# Substitutions in a minibinder against a type 11 methyltransferase

The target is methyltransferase type 11 from Cyanophyceae.

Target sequence: MKTPVVQQQYNQMAQDYDRRWQHYTHPTLRFLLDWADLHPDEQVLDVGCGTGELERFQLAVQPHQVIHGIDLAEAMIATARKKCASWPQVCFQVAKAEALPYADQTFDVILSASAFHYFPDPVAALIDMKRVLKPGGRIVILDWCRDFLWCRLCDLWLKWRDPAHHNCYTQQELASFFQQAGLQVNASQRKRFGFFWGLMIATAVKEVGIEDGSSMG

Starting minibinder: FIEDLEREFEEIFPDFTEEEAVQWLRDEFARKAYTMGFSPEETKEFRKLRDFFIEVAKEVFERRDKQ

Backbone model:
């Protein structure tokens, strides 16, 4: 059973984590938000929201944006809720990317920043993202990209240190996952952030949708 | 491999002096170690990797100076 001192050390470690990662999260999230070009009236889902930094950034400039964030980690969601408590239109939930707790065709835009490589079944996650996305809506994925040579070298060094170190995808693999989920990639780019962070970003769209056989009505 | 890495360095450092590029690499490696929470031993090994990349960068600048 944890003592109050141990709990305070745990909370301090979470704050130190955000501070340690800020030189990555700030420029990469700014790039994502510029790329996504959110309209104030769009409803947004952030899959893999972590501690809610994307939400904090967007709500600082568009305080009325409707944003939902999900993450598998309860501690991340608790931090995000506390961080964003002053914006009542932002909602955070603990959920799996493969089983989103939302109705069909709810969101205009789905974002995922630096989280996609953690999803156990990326195609299943994209299929469920497509389900909750409105026709004509879009998904924007920003993630680490294995196409960068020195990122692979650094990953090998880190894998020696921790054999469970995650595997990132190539740009082509991400495009293949979109295609398998029935989503149309309309823009894609690789981008370096400093020496170590080679990222990819891609936008895929859900077709506007031809109504099924009942559309004769 | 090495040719690909040298090409990437030429893309990164088009307006840097050699001294600026070396300092940039030192800063980038220090920042990565800080972000990842490396132990002292991990940091020591990481600096060996840093020194390798610094030598590659210096070779890129030597080729520039000979041209």
């Amino acid at each position: 059973m944890k003592t109050p001192v141990v709990q305070q050390q745990y909370n301090q470690m979470a704050q130190d984590y955000d501070r340690r990662w800020q030189h990555y999260t700030h420029p990469t999230l700014r790039f994502l938000l510029d790329w996504a070009d959110l309209h104030p009236d769009e409803q947004v889902l952030d899959v893999g929201c972590g501690t809610g930094e994307l939400e904090r950034f967007q709500l600082a400039v568009q305080p009325h944006q409707v944003i939902h964030g999900i993450d598998l980690a309860e501690a991340m969601i608790a931090t995000a809720r506390k961080k964003c408590a002053s914006w009542p239109q932002v909602c955070f939930q603990v959920a799996k990317a493969e089983a989103l707790p939302y109705a069909d065709q709810t969101f205009d835009v789905i974002l995922s920043a630096s989280a996609f490589h953690y999803f156990p079944d990326p195609v299943a996650a994209l299929i469920d993202m497509k389900r909750v996305l409105k026709p004509g809506g879009r998904i924007v994925i920003l993630d680490w990209c294995r196409d960068f040579l020195w990122c692979r070298l650094c990953d090998l060094w880190l894998k020696w240190r921790d054999p469970a170190h995650h595997n990132c995808y190539t740009q082509q693999e991400l495009a293949s996952f979109f295609q398998q989920a029935g989503l149309q990639v309309n823009a894609s780019q690789r981008k370096r952030f400093g020496f170590f962070w080679g990222l990819m970003i891609a936008t895929a769209v859900k077709e506007v949708g031809i109504e099924d056989g009942s559309s004769m009505g | 491999f090495i040719e690909d890495l040298e090409r990437e360095f030429e893309e990164i450092f088009p307006d840097f002096t050699e001294e600026e590029a070396v300092q940039w690499l030192r800063d980038e490696f220090a920042r990565k170690a800080y972000t990842m929470g490396f132990s002292p031993e991990e940091t020591k090994e990481f600096r060996k990797l840093r020194d390798f990349f610094i030598e590659v960068a210096k070779e890129v600048f030597e080729r520039r100076d000979k041209q």

All structures and outcomes described here are computed predictions, and none has been measured at the bench.

## 1. W to F at position 24

Binder W24, on helix 2, lies against the target loop residues G194 and F195. With the smaller ring of F in its place, predicted affinity is about the same, and the parent stays. F24 touches the same residues, so in this background the full indole seems dispensable.

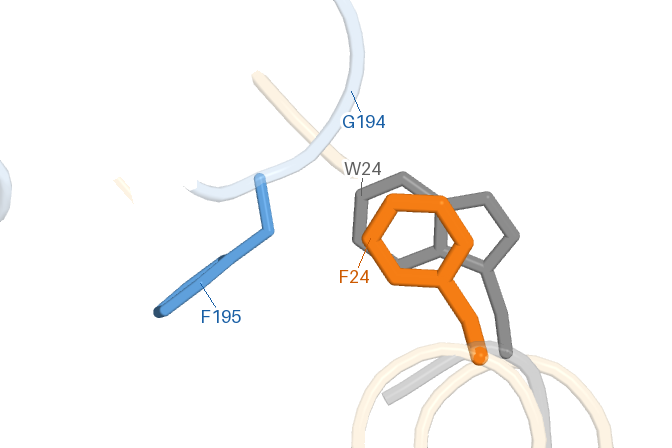
W to F at position 24 beside target G194 and F195, with the old side chain gray, the new one orange and target residues blue. Dashes in these pictures mark polar contacts in a single prediction; the text follows the consensus of the predictions, so the two can differ.

## 2. F to L at position 1

At the binder's N terminus, F1 only grazes target L149 and L153. Exchanging it for L leaves predicted affinity essentially unchanged, and F is kept. The mutant cannot be placed reliably, but so marginal a contact probably has little to lose.

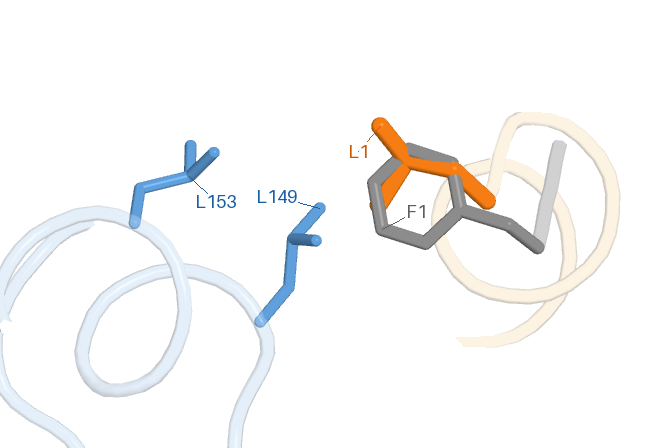
F to L at position 1, with target L149 and L153.

## 3. T to Y at position 35

This substitution puts a large aromatic on helix 2. The parent's T35 rests on target R20 and W21, and its hydrogen bonds with R20 involve the backbone of each residue. Predicted affinity decreases. The position of Y35 is uncertain, though a bulky ring plausibly prevents the close approach those hydrogen bonds need.

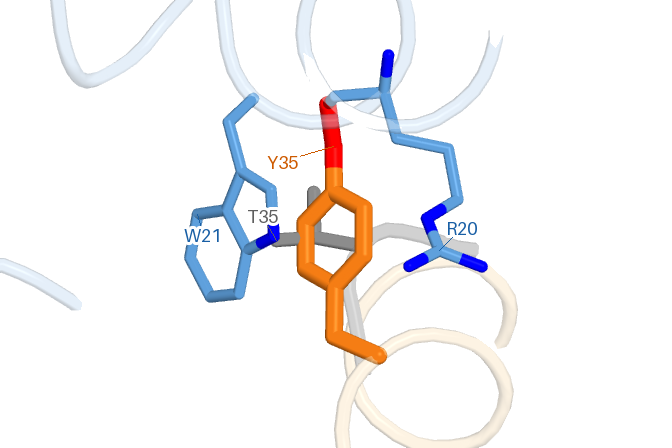
T to Y at position 35, with target R20 and W21.

## 4. R to M at position 31

Binder R31, on helix 2, leans on target H23, and M offers a flexible chain without the charge. Predicted affinity increases, making this mutant the parent. M31 also lies against H23, which suggests that the contact depends on packing and that a neutral side chain provides it with less cost in desolvation.

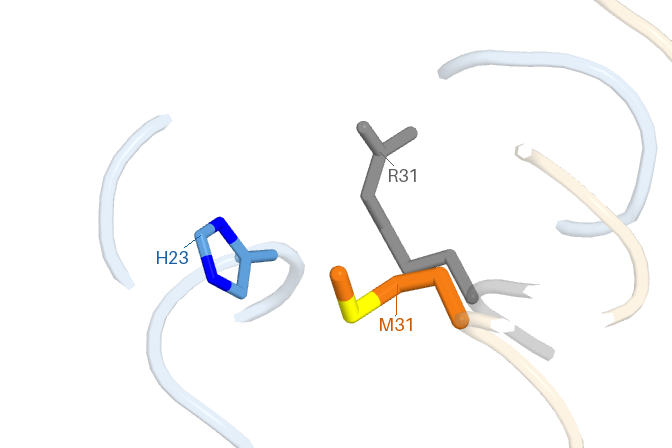
R to M at position 31, next to target H23.

## 5. F to H at position 29

In helix 2, binder F29 meets the rings of target F195 and F196. When it becomes the smaller, more polar H, predicted affinity decreases. There is no dependable model of the new contacts, but ring nitrogens that need hydrogen-bond partners are likely a poor match for this hydrophobic patch.

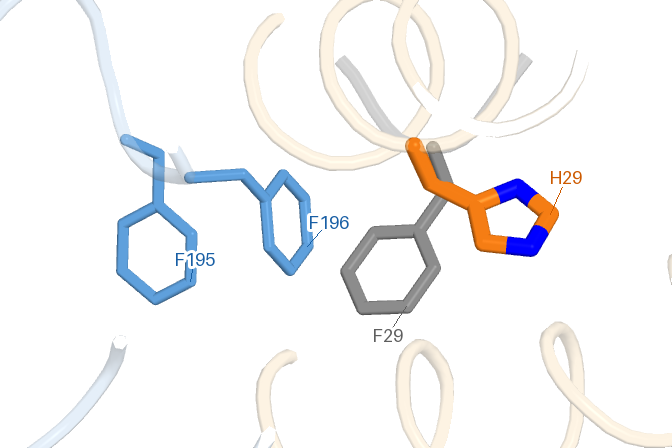
F to H at position 29, with target F195 and F196.

## 6. K to R at position 32

The binder's K32, also on helix 2, runs along target F196 and W197, and R preserves its positive charge. The result is a decrease in predicted affinity. Where R32 sits is unclear; perhaps its broad, charged guanidinium is harder to accommodate among these aromatics than the compact tip of K.

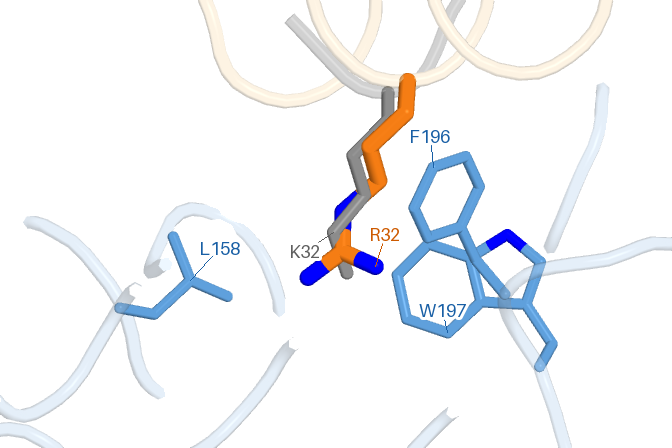
K to R at position 32, with target L158, F196 and W197.

## 7. L to A at position 25

Here binder L25, a helix 2 residue touching target F195, is cut back to a methyl group. Predicted affinity decreases, so L stays. The mutant's placement is unreliable, but the missing hydrophobic bulk could matter either against F195 or in holding the binder's own helices together.

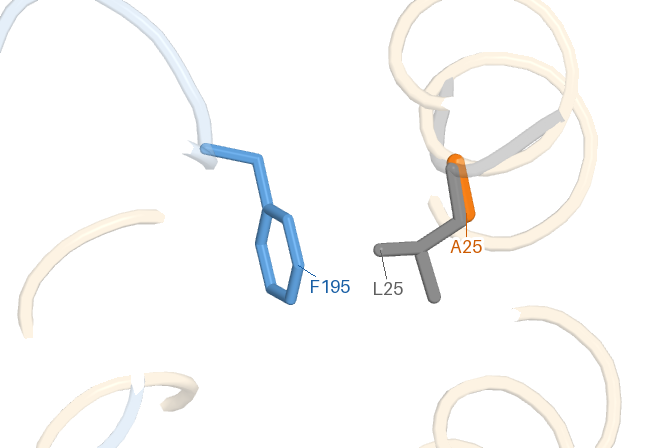
L to A at position 25 near target F195, with the mutant laid onto the parent's pose.

## 8. E to A at position 45

On helix 3, binder E45 makes only glancing contact with target R161. Replacing it with A increases predicted affinity, and the substitution joins M31 in the parent.

A45 has no persistent contact with the target. Elsewhere, binder L5 and E8 stop packing against target W150, and binder L25 leaves target F195. These changes do not explain the gain, though the strong helix preference of A may contribute.

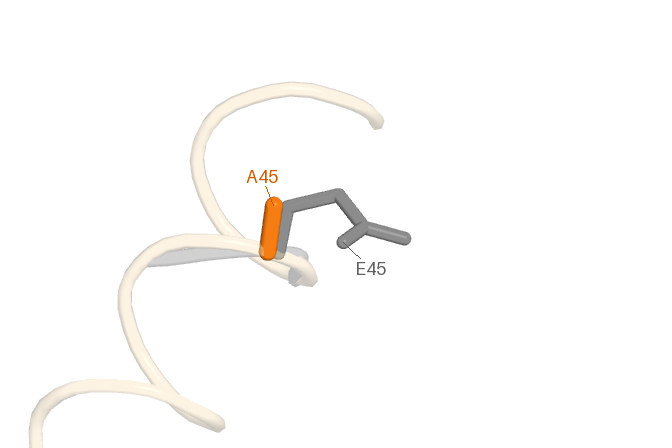
E to A at position 45, with the old binder laid onto the new pose and no target residue near enough to draw.

## 9. W to Y at position 24

Binder W24 still covers target G194 and F195, and this mutant trades its indole for a phenol. Predicted affinity decreases. Y24 touches F195 and hydrogen-bonds to its backbone, and binder L25 regains F195, but both position 24 and binder E28 lose contact with G194. The new hydrogen bond apparently fails to make up for poorer coverage of the loop.

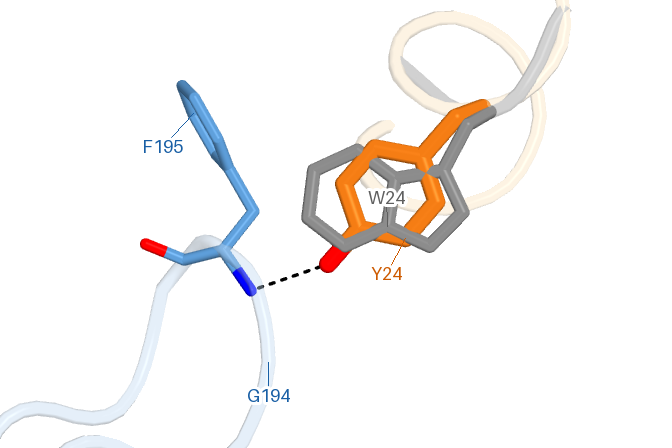
W to Y at position 24 beside target G194 and F195, with the old binder laid onto the new pose.

## 10. I to W at position 12

Binder I12, on helix 1, sits against target R192 and F195. Enlarging it to W brings a large decrease in predicted affinity. No trustworthy arrangement emerges for the mutant, so crowding is only an inference: the rigid indole may not fit a space that suits a compact hydrophobic residue.

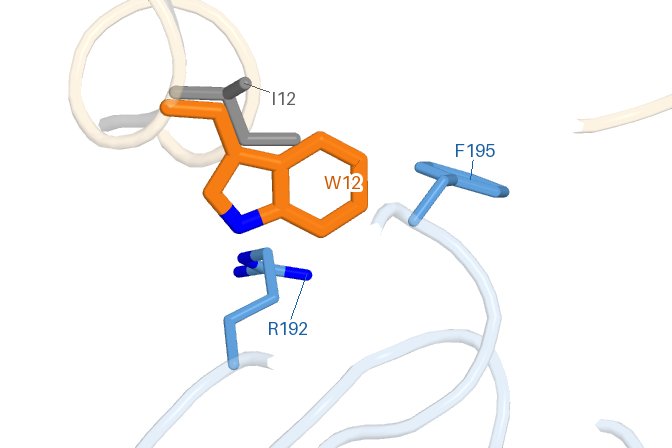
I to W at position 12 near target R192 and F195, with the mutant laid onto the parent's pose.

## 11. F to Y at position 29

This substitution adds a hydroxyl to binder F29, which in the current parent contacts target F196. Predicted affinity decreases sharply. Y29 cannot be located with confidence. Taken with the H mutant, the result suggests a snug, nonpolar site where a hydroxyl finds neither room nor a partner.

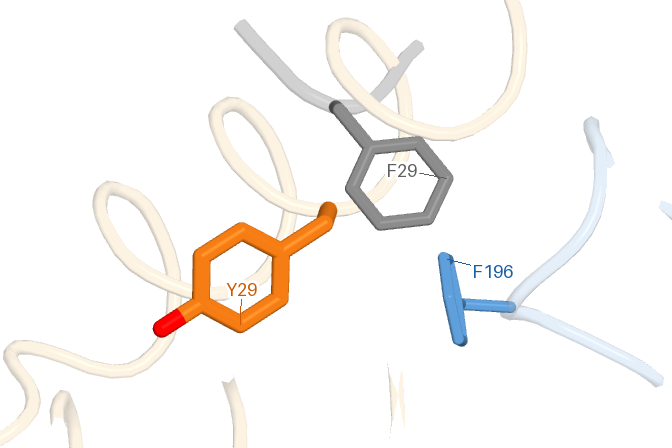
F to Y at position 29, next to target F196.

## 12. M to A at position 36

Toward the end of helix 2, binder M36 reaches target W21. Shortening it to A greatly decreases predicted affinity. The new geometry is uncertain, but a methyl group is unlikely to replace the contact that a long, polarizable thioether makes with an indole.

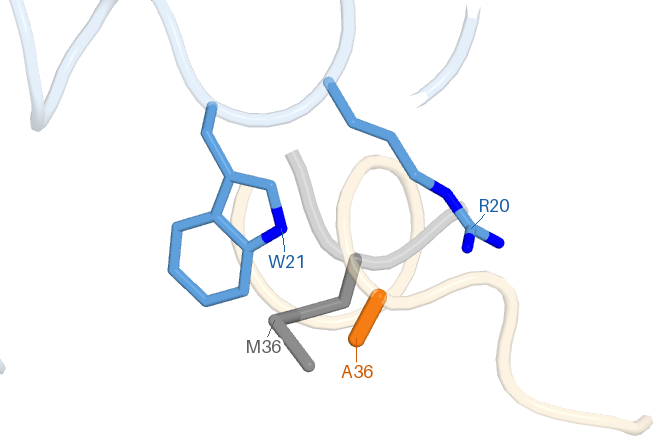
M to A at position 36, with target R20 and W21.

## 13. K to Y at position 32

Binder K32, now touching only target F196, gives way to a neutral aromatic. Predicted affinity increases substantially, and Y32 is carried forward with M31 and A45.

The new ring nestles against target W150, F196 and W197, and Y32 also hydrogen-bonds to W150. It probably suits this site because it offers the aromatic cluster both a broad packing surface and a polar tip with a partner. The earlier loss with R is therefore unlikely to reflect size alone.

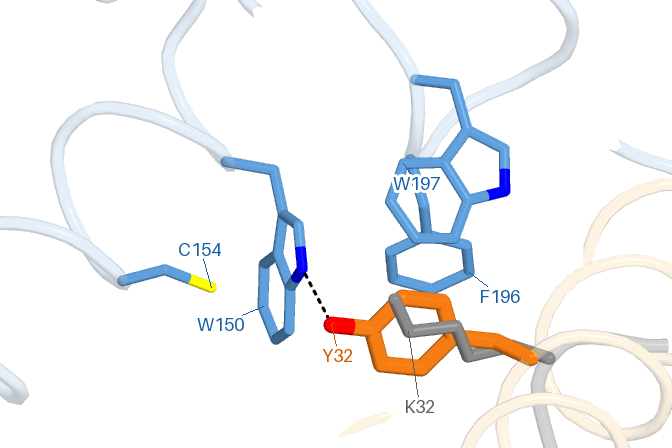
K to Y at position 32, with target W150, C154, F196 and W197.

## 14. W to F at position 24

The first substitution returns in a parent carrying M31, Y32 and A45, where W24 still lies on target G194 and F195. This time predicted affinity decreases. F24 keeps both neighbors and binder L25 picks up target F195, so the contacts offer no clear cause. The larger ring may matter more in this background, a reminder that tolerance for a substitution can depend on the rest of the sequence.

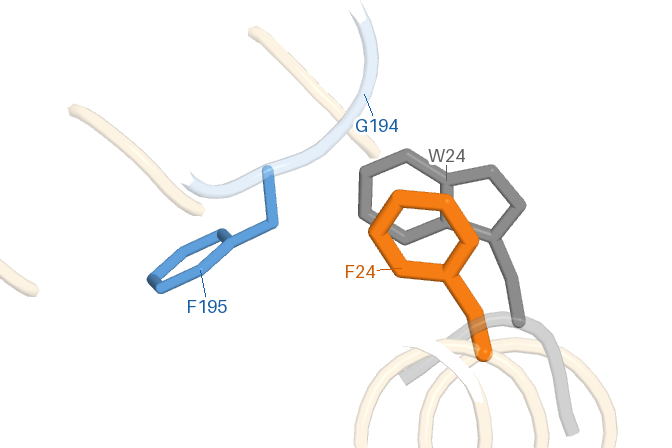
W to F at position 24, with target G194 and F195.

## 15. E to Q at position 42

Binder E42, on helix 3, forms a salt bridge with target R161 in the starting design but has no stable target contact in the current parent. Neutralizing it to Q makes no appreciable difference to predicted affinity, and E is retained. Q42 is equally unengaged, which likely explains why the charge matters little.

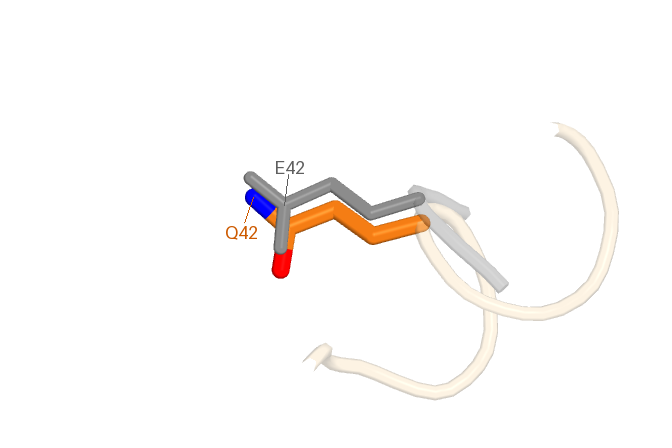
E to Q at position 42, with no target residue close enough to draw.

## 16. F to I at position 29

This mutant replaces binder F29, still against target F196, with a branched aliphatic side chain. A decrease in predicted affinity follows. I29 keeps the F196 contact and binder F53 joins it there, while binder E28 loses its packing on target F195. Hydrophobicity alone seems insufficient, and the flat phenyl ring may help seat helix 2 on the loop.

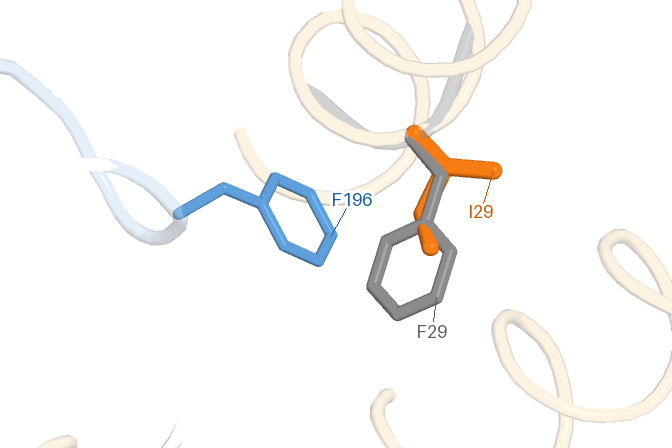
F to I at position 29, next to target F196.

## 17. I to E at position 12

Binder I12 touches target R192 and F195, and E brings a negative charge to that spot. Predicted affinity decreases steeply.

E12 forms a salt bridge with R192 but gives up the packing that I provides. Binder L25 and F29 gain contact with target F195, and binder F53 with target W150, while binder D4 loses its packing on target L149. The ion pair probably cannot repay the cost of putting a carboxylate beside F195. Together with the W mutant, this points to a need for a nonpolar residue of modest size.

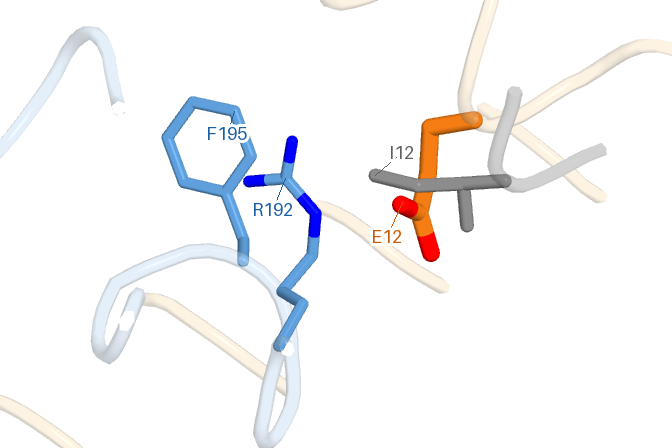
I to E at position 12, with target R192 and F195.

## The final design and what the target favors

The best design combines R to M at position 31, K to Y at position 32 and E to A at position 45. Its predicted affinity is far higher than that of the starting design, and its interface is modelled with confidence.

Final sequence: FIEDLEREFEEIFPDFTEEEAVQWLRDEFAMYAYTMGFSPEETKAFRKLRDFFIEVAKEVFERRDKQ

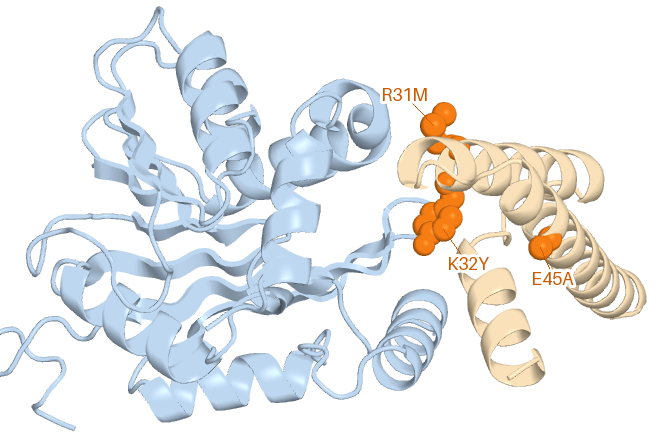
The final complex, with the target pale blue, the binder pale orange and the side chains that differ from the start as orange spheres.

The predictions favor a binder that covers the target's aromatic surface at W150, F195, F196 and W197. Helix 2 does much of this, with Y at position 32 for packing and a hydrogen bond, F at 29 as a nonpolar ring, and W at 24 over target G194 and F195. L is preferred to A at 25, although it makes no target contact in the final model. Further along, neutral M31 suits target H23, small T35 hydrogen-bonds with target R20, and long M36 reaches target W21. Helix 1 does best with the compact hydrophobic I12, and on helix 3, A is preferred to E at 45 without touching the target.

Other contacts appear in the final model but are untested by substitution. Binder D4 and E8 form salt bridges with target R152 and R192 respectively, binder E28 hydrogen-bonds to the backbone of target F195, and binder L5, F9, F46, L49 and F53 add hydrophobic packing.

The predictions argue against great bulk or negative charge at position 12, smaller rings at 24, polar rings or a branched chain at 29, positive charge at 31 or 32, a large ring at 35, and truncation at 25 or 36. On this surface, they favor a new hydrogen bond when it comes with close packing, and disfavor polar contacts gained at its expense.